# Swapping nanobody residues against 8-oxo-dGTP diphosphatase

The target is 8-oxo-dGTP diphosphatase from Gammaproteobacteria, an enzyme that breaks down an oxidized nucleotide before it can enter DNA.

Target sequence: MSVEKTEPVEKTPTRLPVAECVSFLLIKEGSCLLERRSATKASDPNIIAIPGGHIEAGENQAQALQREVQEELGVDATRSVYLCSLYHPTEFELQLLHYYVVDQWQGEIACHEADEVFWTPIAPSAVETIADKIAIQEFQRLYPCYLAL

Starting nanobody: EVQLVESGGGLVQPGGSLRLSCAASGFTFSRSAMSWVRQAPGKGLEWIGRIYPRGSTSYNPSLKSLVTISRDNSKNTLYLQMNSLRAEDTATYYCAKPPTLTGGTISRNAMVYWGQGTTVTVSS

Co-folded model of the target and the binder:
């Protein structure tokens, strides 16, 4: 038995808020660096994903990219190129993911936030979200020079 | 082998300043992010901050106004400048190096390398 109220209820948004993020695909010798997302993450816990994070207030994409590469991997990105932007829905927000290819960095990679990081051959089957699979396919389409090396 | 040796601790008056040093060897210091952590007597570890290979930093927000982390890659030395010290800053201070990916997989839970620590006592 449903009950309809005649008085307005405080309205809340029914659509997910959009959050802008950067994702970074580090490339070395035909491999890419992936992460196992922390089991404690609110969205997409414990999956294999391209590393990334939210753009914070006052940041542009380049600033967010450098900060997130530092925070997650402990290195300084020194060469990156824009790849694509894709929407990825989650339980709590609609993420707009700005993907970058990073093929040069300074420092030795560490694992500061994810449960694991690892090198793996570049393939859409290596990642678990549809957005990440499409991003890898776009990389393979636009940048075959990295695959021929 | 990785070695980290902290120095510069001692007795300091409230309101005073102190600079700690960490001498590093056994790895390529200039390529590693480095951290400072501390442990007050009877308390758990408290993360102070991290410095990246090119010198930018991230800090524990509760300590950001009190500390400055710097590095001298030519001397393989990490520094912690502390100002306006208070009694609650009494602790053993450690520098730390994360394990780094050389191949295969690296876990966040992999062993972190620590120094022996240097003790700072803030007392009048």
């Amino acid at each position: 038995m449903s009950v309809e109220k005649t008085e307005p209820v405080e309205k809340t948004p029914t659509r997910l808020p959009v959050a802008e993020c950067v994702s970074f695909l580090l490339i070395k010798e035909g491999s890419c660096l992936l992460e196992r997302r922390s089991a404690t993450k609110a969205s997409d816990p414990n999956i294999i994903a391209i590393p990334g994070g939210h753009i914070e207030a006052g940041e542009n994409q380049a600033q967010a990219l450098q900060r997130e590469v530092q925070e997650e991997l402990g290195v300084d990105a020194t060469r990156s190129v824009y790849l694509c932007s894709l929407y990825h829905p989650t339980e709590f927000e609609l993420q707009l993911l700005h993907y970058y290819v990073v093929d040069q960095w300074q420092g030795e990679i560490a694992c500061h936030e994810a449960d694991e990081v690892f090198w793996t051959p570049i393939a859409p089957s290596a990642v678990e979200t549809i957005a990440d699979k499409i991003a890898i396919q776009e990389f393979q389409r636009l940048y075959p020079c990295y695959l021929a090396l | 082998e990785v070695q980290l040796v902290e120095s510069g601790g001692g007795l300091v008056q409230p309101g005073g300043s102190l600079r700690l040093s960490c001498a590093a060897s056994g790895f390529t210091f200039s390529r590693s992010a480095m951290s400072w952590v501390r442990q007050a007597p009877g308390k758990g570890l408290e993360w102070i901050g991290r410095i990246y290979p090119r010198g930018s930093t991230s800090y524990n927000p509760s300590l950001k106004s009190l500390v400055t982390i710097s590095r001298d890659n030519s001397k393989n030395t990490l520094y912690l400048q502390m100002n306006s010290l208070r009694a609650e800053d009494t602790a053993t201070y450690y520098c730390a190096k994360p394990p780094t990916l050389t191949g295969g997989t690296i876990s966040r839970n992999a062993m972190v390398y620590w120094g022996q620590g240097t003790t700072v006592t803030v007392s009048s």

The site has two parts. One runs from target Q106 to W119, through strands and a loop, and includes the acidic residues E108, E113, D115 and E116. The other spans target Q70 and E71 in a helix, G74 in a loop and D76 in a strand.

At the start, the nanobody's CDR1 loop forms a salt bridge from R31 to target E108. CDR2 sets Y52 against target Q70 and G74, and R50 against H112. CDR3 follows the longer stretch, with L101 against target I109 and W119, and R108 paired with D115. Numbering is sequential along each chain.

The structures here are predictions, and every binding outcome is computed from them rather than measured. Each variant is built on the current lead, the best design so far, and compared with it.

## G104Y

The CDR3 swap G104Y is predicted to strengthen binding. The glycine only grazes target V117, F118 and W119, whereas the tyrosine forms a main-chain hydrogen bond with W119. Next door, binder T105 trades its packing against target E116 for hydrogen bonds to E116 and the V117 backbone. Since the tyrosine's bond does not use its ring, the benefit may come from replacing a flexible glycine and steadying the loop. This variant becomes the current lead.

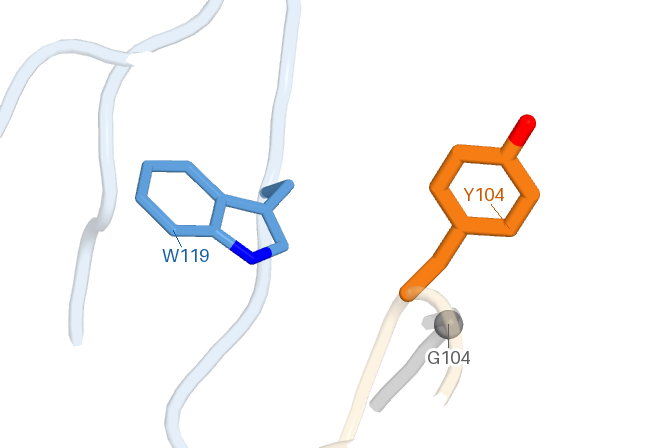
G104Y beside target W119, with the old side chain in gray, the new one in orange and the target in blue. Here and below, any dashes link polar atoms that lie close in one sampled model; the description keeps to bonds found in a majority of the models.

## Y52F + P98Q + T100S

Y52F + P98Q + T100S ranks far lower. In the current lead, binder Y52 rests against target Q70 and G74, while in CDR3, P98 meets target A110 and H112 and T100 hydrogen-bonds to E108. The variant cannot be placed reliably on the target, so its contacts are unknown and no single swap can be blamed.

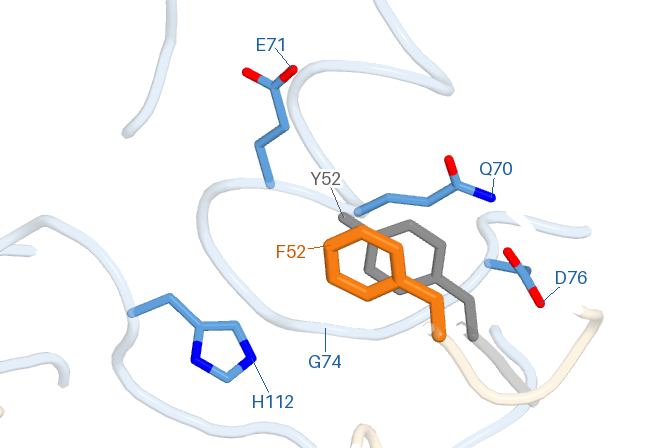
Y52F with target Q70, E71, G74, D76 and H112.

## R54G

With R54G in CDR2, the nanobody is predicted to bind more tightly. The arginine's packing against target D76 and Q106 disappears, but the hydrogen bond from its backbone to D76 survives. Lost contacts do not explain a gain; perhaps glycine suits the turn, or avoids the cost of immobilizing a long side chain. The swap is carried forward.

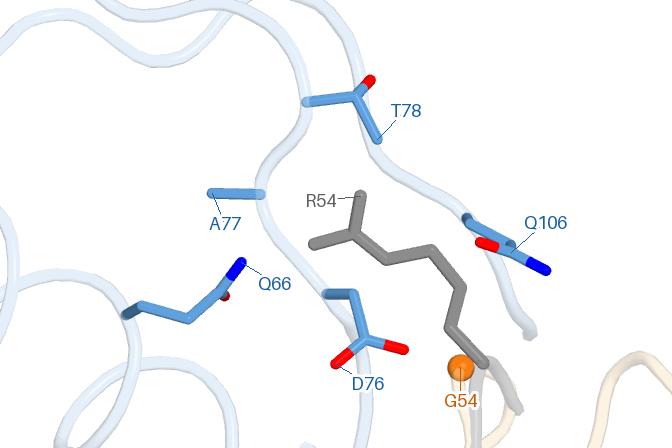
R54G with target Q66, D76, A77, T78 and Q106.

## L101F

L101F is predicted to weaken binding greatly. This CDR3 leucine nestles against target I109 and W119 and shares a backbone hydrogen bond with I109. With phenylalanine, no dependable complex emerges. A plausible reading is that the rigid ring is too large for this hydrophobic spot.

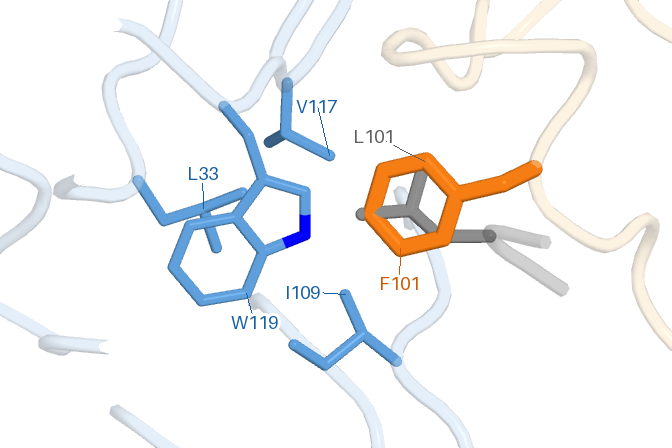
L101F among target L33, I109, V117 and W119.

## R50K

The CDR2 swap R50K ranks far below the current lead. Arginine lies against target H112, while the lysine variant has no trustworthy placement. Both residues are positive, so charge alone seems insufficient. Arginine's flat guanidinium group may offer the histidine ring a surface that lysine cannot.

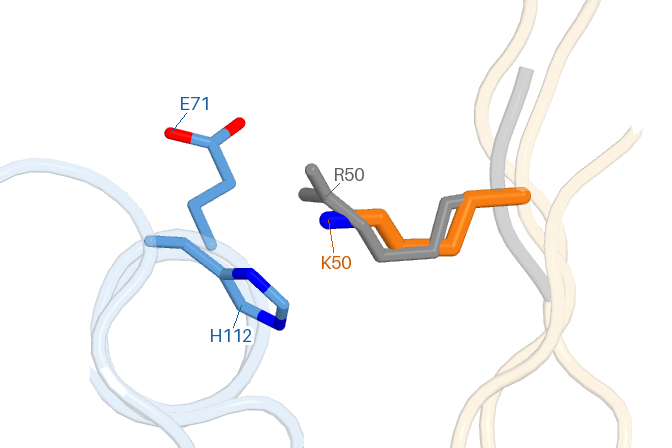
R50K near target E71 and H112.

## R31Y + S58E + P99G

Together, R31Y + S58E + P99G are predicted to weaken binding. Binder Y31 keeps the packing and the main-chain bond with target E108, but loses arginine's salt bridge and its hydrogen bond to the G107 backbone. In CDR2, E58 brings a negative charge close to target E71, while G99 in CDR3 stays peripheral. Binder A33 and P53 also lose contact with target G74 and Q106, respectively. Poorer electrostatics is a reasonable suspect, though the swaps are not separated.

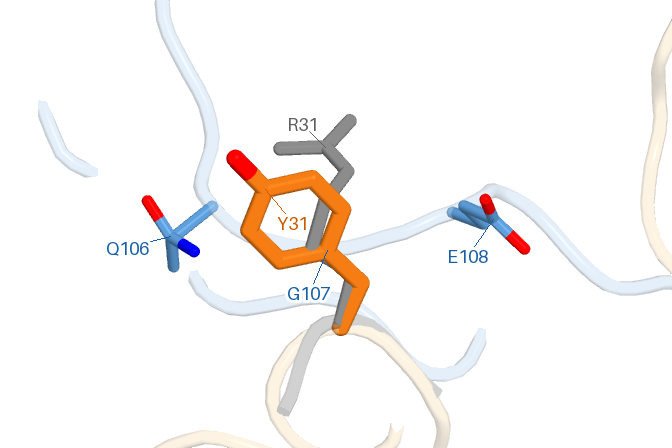
R31Y alongside target Q106, G107 and E108.

## A33S + P99G + M111P

A33S + P99G + M111P ranks higher. In CDR1, serine keeps alanine's contact with target G74 and adds a hydrogen bond to H112, fitting a polar group into little extra space. In CDR3, G99 only brushes target I109 and A110, and position 111 has no consistent contact before or after. The new bond is the most visible change, but removing one proline and adding another could also reshape CDR3. The credit belongs to the set, and all three swaps join the current lead.

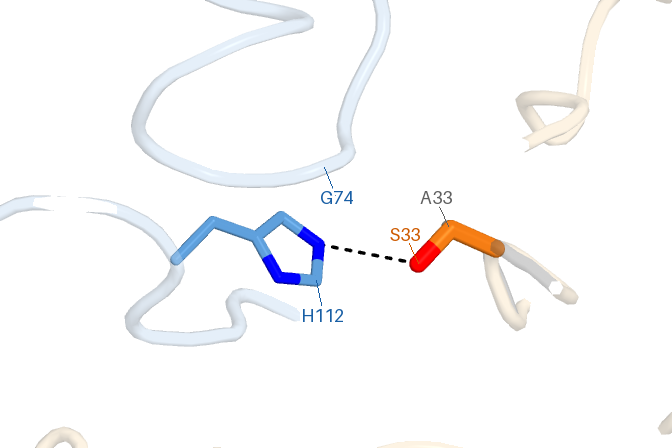
A33S with target G74 and H112.

## P53M

The P53M variant is predicted to bind more weakly. Methionine keeps this CDR2 proline's contacts with target Q106 and G107 and adds D76, and binder R50 and Y52 gain contacts too. However, binder R31 loses its hydrogen bond to target G107 and its packing against E108, and S33 parts from target G74. Proline may hold a loop shape that lets the neighboring CDR1 sit well.

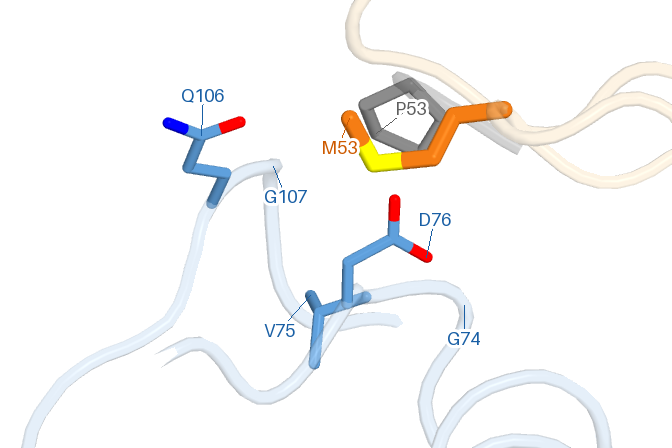
P53M with target G74, V75, D76, Q106 and G107.

## R50G + Y52W + S58L

R50G + Y52W + S58L ranks much lower. These CDR2 swaps remove the side chain touching target H112, enlarge the ring beside Q70 and G74, and put a hydrophobic group near E71. The modelled complex is too uncertain to show which change matters.

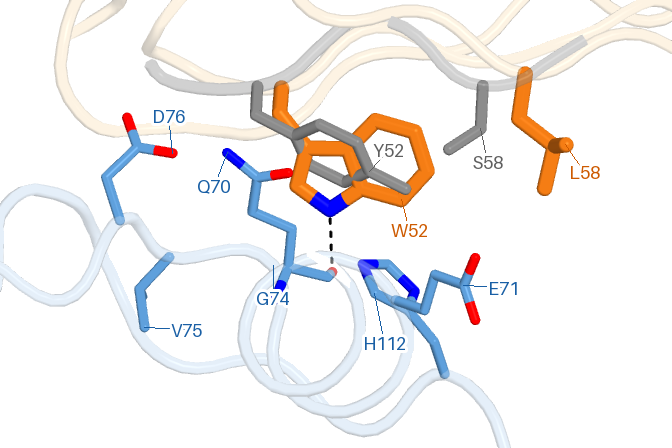
Y52W and S58L with target Q70, E71, G74, V75, D76 and H112.

## S33Q

S33Q is predicted to weaken binding sharply. Glutamine retains serine's contacts with target G74 and H112, and adds a hydrogen bond to the G74 backbone and packing against H112. These contacts do not explain the drop. Since alanine and serine are both accommodated, the longer side chain may fit only with strain.

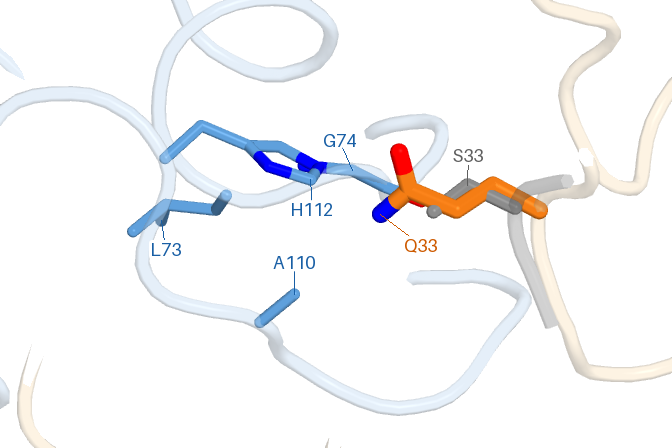
S33Q amid target L73, G74, A110 and H112.

## I106E

In CDR3, I106E ranks far lower. The isoleucine pairs its backbone with that of target V117, and the glutamate variant finds no convincing binding position. Glutamate could make the same backbone bond in principle, so the trouble may be its charge beside an already acidic stretch.

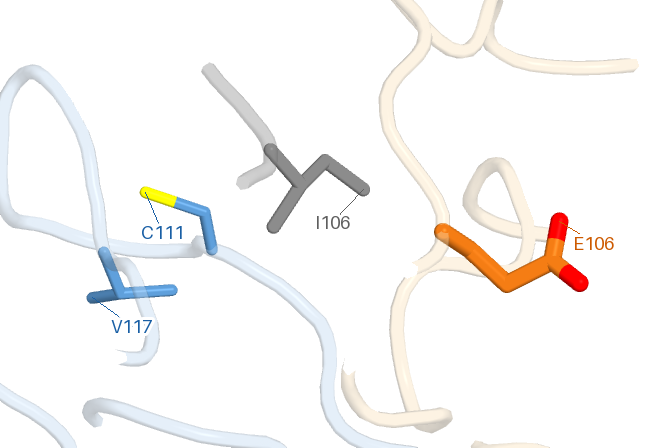
I106E laid onto the earlier design's pose, with target C111 and V117.

## R31G + R50K + Y104S

R31G + R50K + Y104S is predicted to bind much more weakly. Binder G31 retains only the backbone bond with target E108, K50 scarcely reaches target H112, and S33 loses contact with target G74. Binder S104 still makes the main-chain bond with W119. R50K is costly even alone in an earlier variant, so this result cannot tell us what the lost R31 salt bridge is worth.

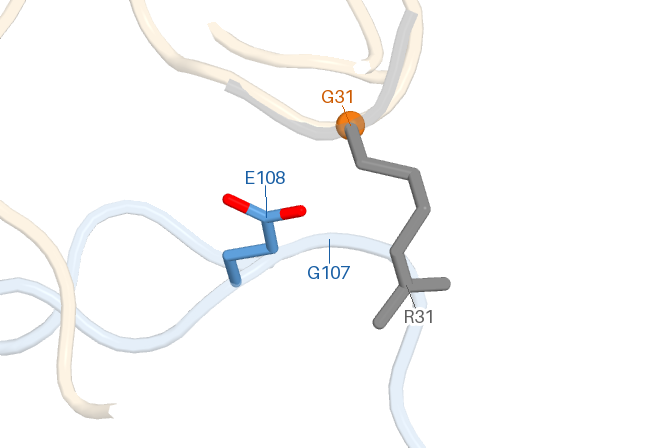
R31G next to target G107 and E108.

## P53N + G54L + R108G

The combination P53N + G54L + R108G ranks much lower. Binder G108 keeps its main-chain bond with target D115 but gives up arginine's salt bridge, packing, and hydrogen bonds to the E113 and A114 backbones. In CDR2, N53 exchanges packing for a hydrogen bond to the target Q106 backbone, and L54 touches D76 and Q106. Binder R31 and S33 also lose contacts. Removing an arginine from this acidic loop probably hurts, but the CDR2 swaps may contribute.

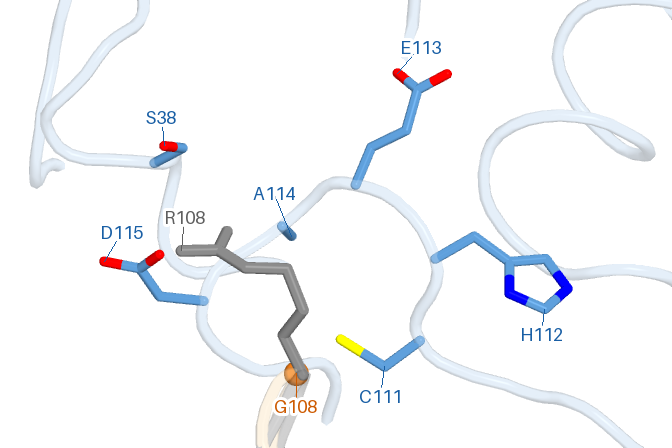
R108G with target S38 and C111 through D115.

## L101V

L101V is predicted to weaken binding by a large margin. Valine preserves leucine's contacts with target I109 and W119, so the visible differences lie elsewhere. Binder T100 loses its hydrogen bond to target E108 and its contact with I109, and S33 leaves target G74, while binder Y104, I106 and S107 gain contacts. The shorter side chain may force CDR3 to shift to reach the same surface.

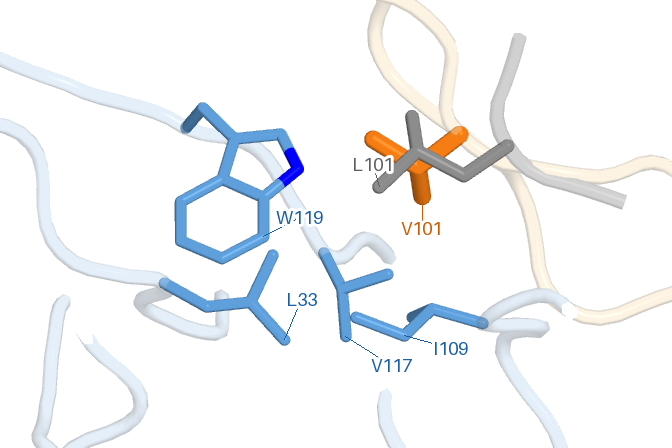
L101V among target L33, I109, V117 and W119.

## G103M + Y104L + S107N

G103M + Y104L + S107N, all in CDR3, ranks far lower. Binder M103 hardly engages target W119, while L104 keeps the backbone bond to it and adds packing. Binder N107 leans on target E116 instead of making serine's hydrogen bond to the D115 backbone. Hydrogen bonds from binder T105 to target E116 and from binder R108 to target A114 also vanish, as does T100's contact with I109. Disruption of this polar network may explain the result, though no swap is isolated.

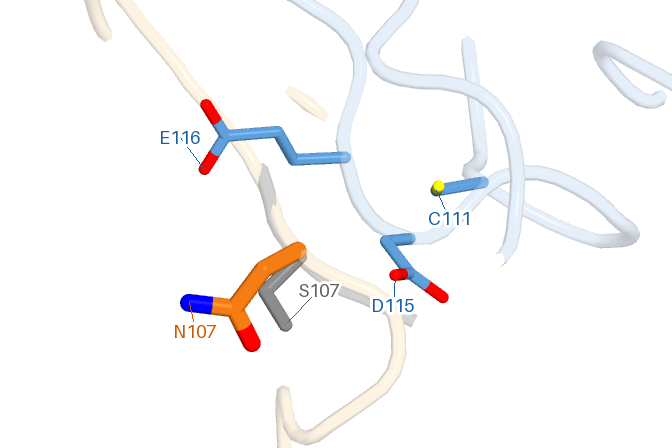
S107N near target C111, D115 and E116.

## L101I

L101I leaves predicted binding about the same. Isoleucine keeps the backbone bond and packing with target I109, though not the contact with W119. Given the phenylalanine and valine results, an aliphatic side chain of leucine's size seems to matter more than touching W119. The current lead keeps leucine.

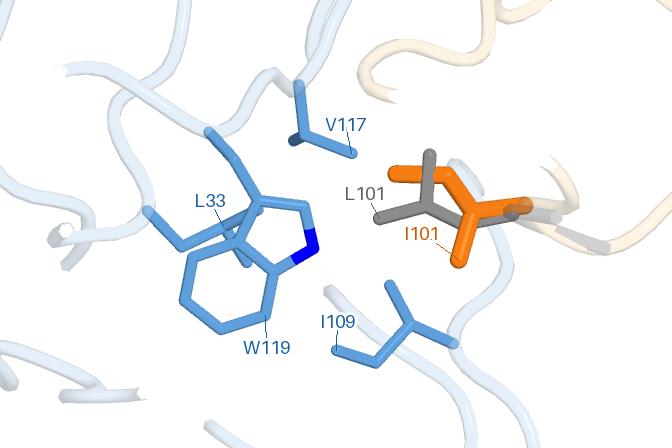
L101I among target L33, I109, V117 and W119.

## Y52Q + T100R + Y104F

With Y52Q + T100R + Y104F, the nanobody is predicted to bind far more weakly. The swaps remove the ring beside target Q70 and G74, put a long cation where threonine bonds to E108, and strip the hydroxyl from binder Y104. No reliable arrangement is predicted, leaving the cause unresolved.

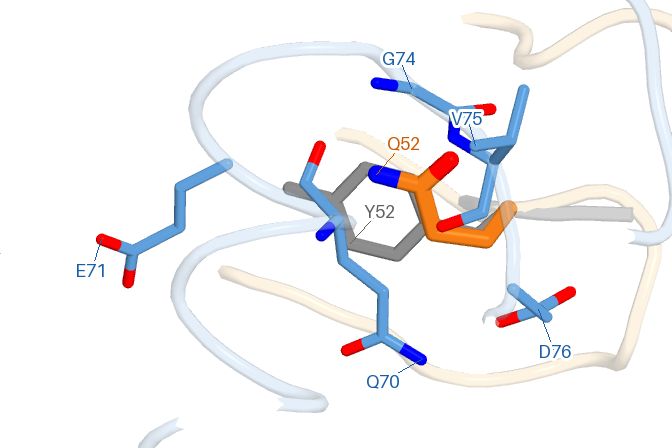
Y52Q laid onto the earlier design's pose, with target Q70, E71, G74, V75 and D76.

## Y52N

Y52N ranks far below the current lead. Asparagine still touches target Q70 and G74, and binder S56 gains a hydrogen bond to D76. Yet binder R31 loses its bond to target G107, and S33 its contact with G74. Tyrosine's broad side chain may help position CDR1 and CDR2 together in a way that a small amide cannot.

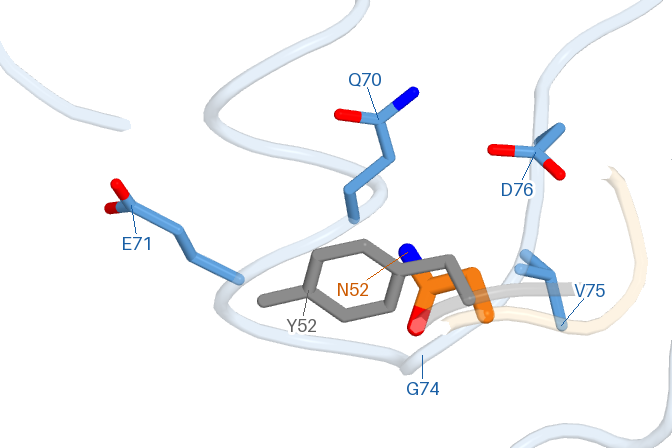
Y52N with target Q70, E71, G74, V75 and D76.

## What the target wants from a binder

The best design overall carries A33S + R54G + P99G + G104Y + M111P. It ranks far higher than the starting nanobody, and its interface is predicted with confidence.

Final sequence: EVQLVESGGGLVQPGGSLRLSCAASGFTFSRSSMSWVRQAPGKGLEWIGRIYPGGSTSYNPSLKSLVTISRDNSKNTLYLQMNSLRAEDTATYYCAKPGTLTGYTISRNAPVYWGQGTTVTVSS

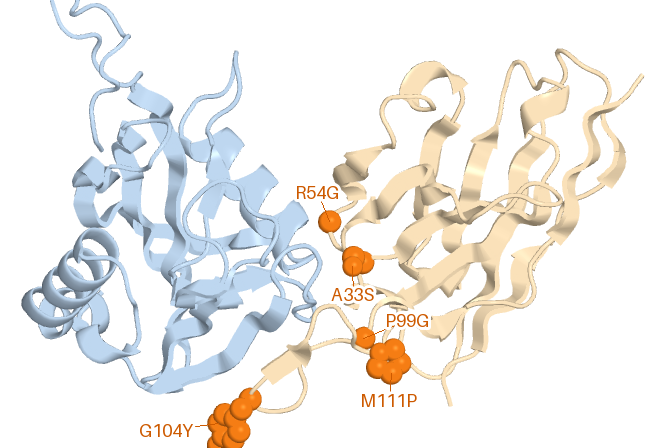
The final complex, with the target in pale blue, the binder in pale orange and side chains that differ from the start as orange spheres.

The predictions favor a CDR3 that pairs its backbone with the target's, through binder positions 101, 104, 106 and 108. Position 101 suits leucine or isoleucine, and 104 does better with tyrosine than glycine, although the ring itself is not shown to be necessary. Small hydroxyl-bearing residues at 100, 105 and 107 supply further hydrogen bonds. Arginines at binder 31 and 108 complement target E108 and D115, though neither is tested alone.

Around target G74 and H112, the predictions prefer a small residue at binder 33, arginine at 50, tyrosine at 52, proline at 53 and glycine at 54.

They disfavor phenylalanine or valine at 101, glutamine at 33, lysine at 50, asparagine at 52, and negative charge at 106 and possibly 58. Added contacts often accompany a lower rank, so the favored binder is one whose side chains fit without displacing their neighbors.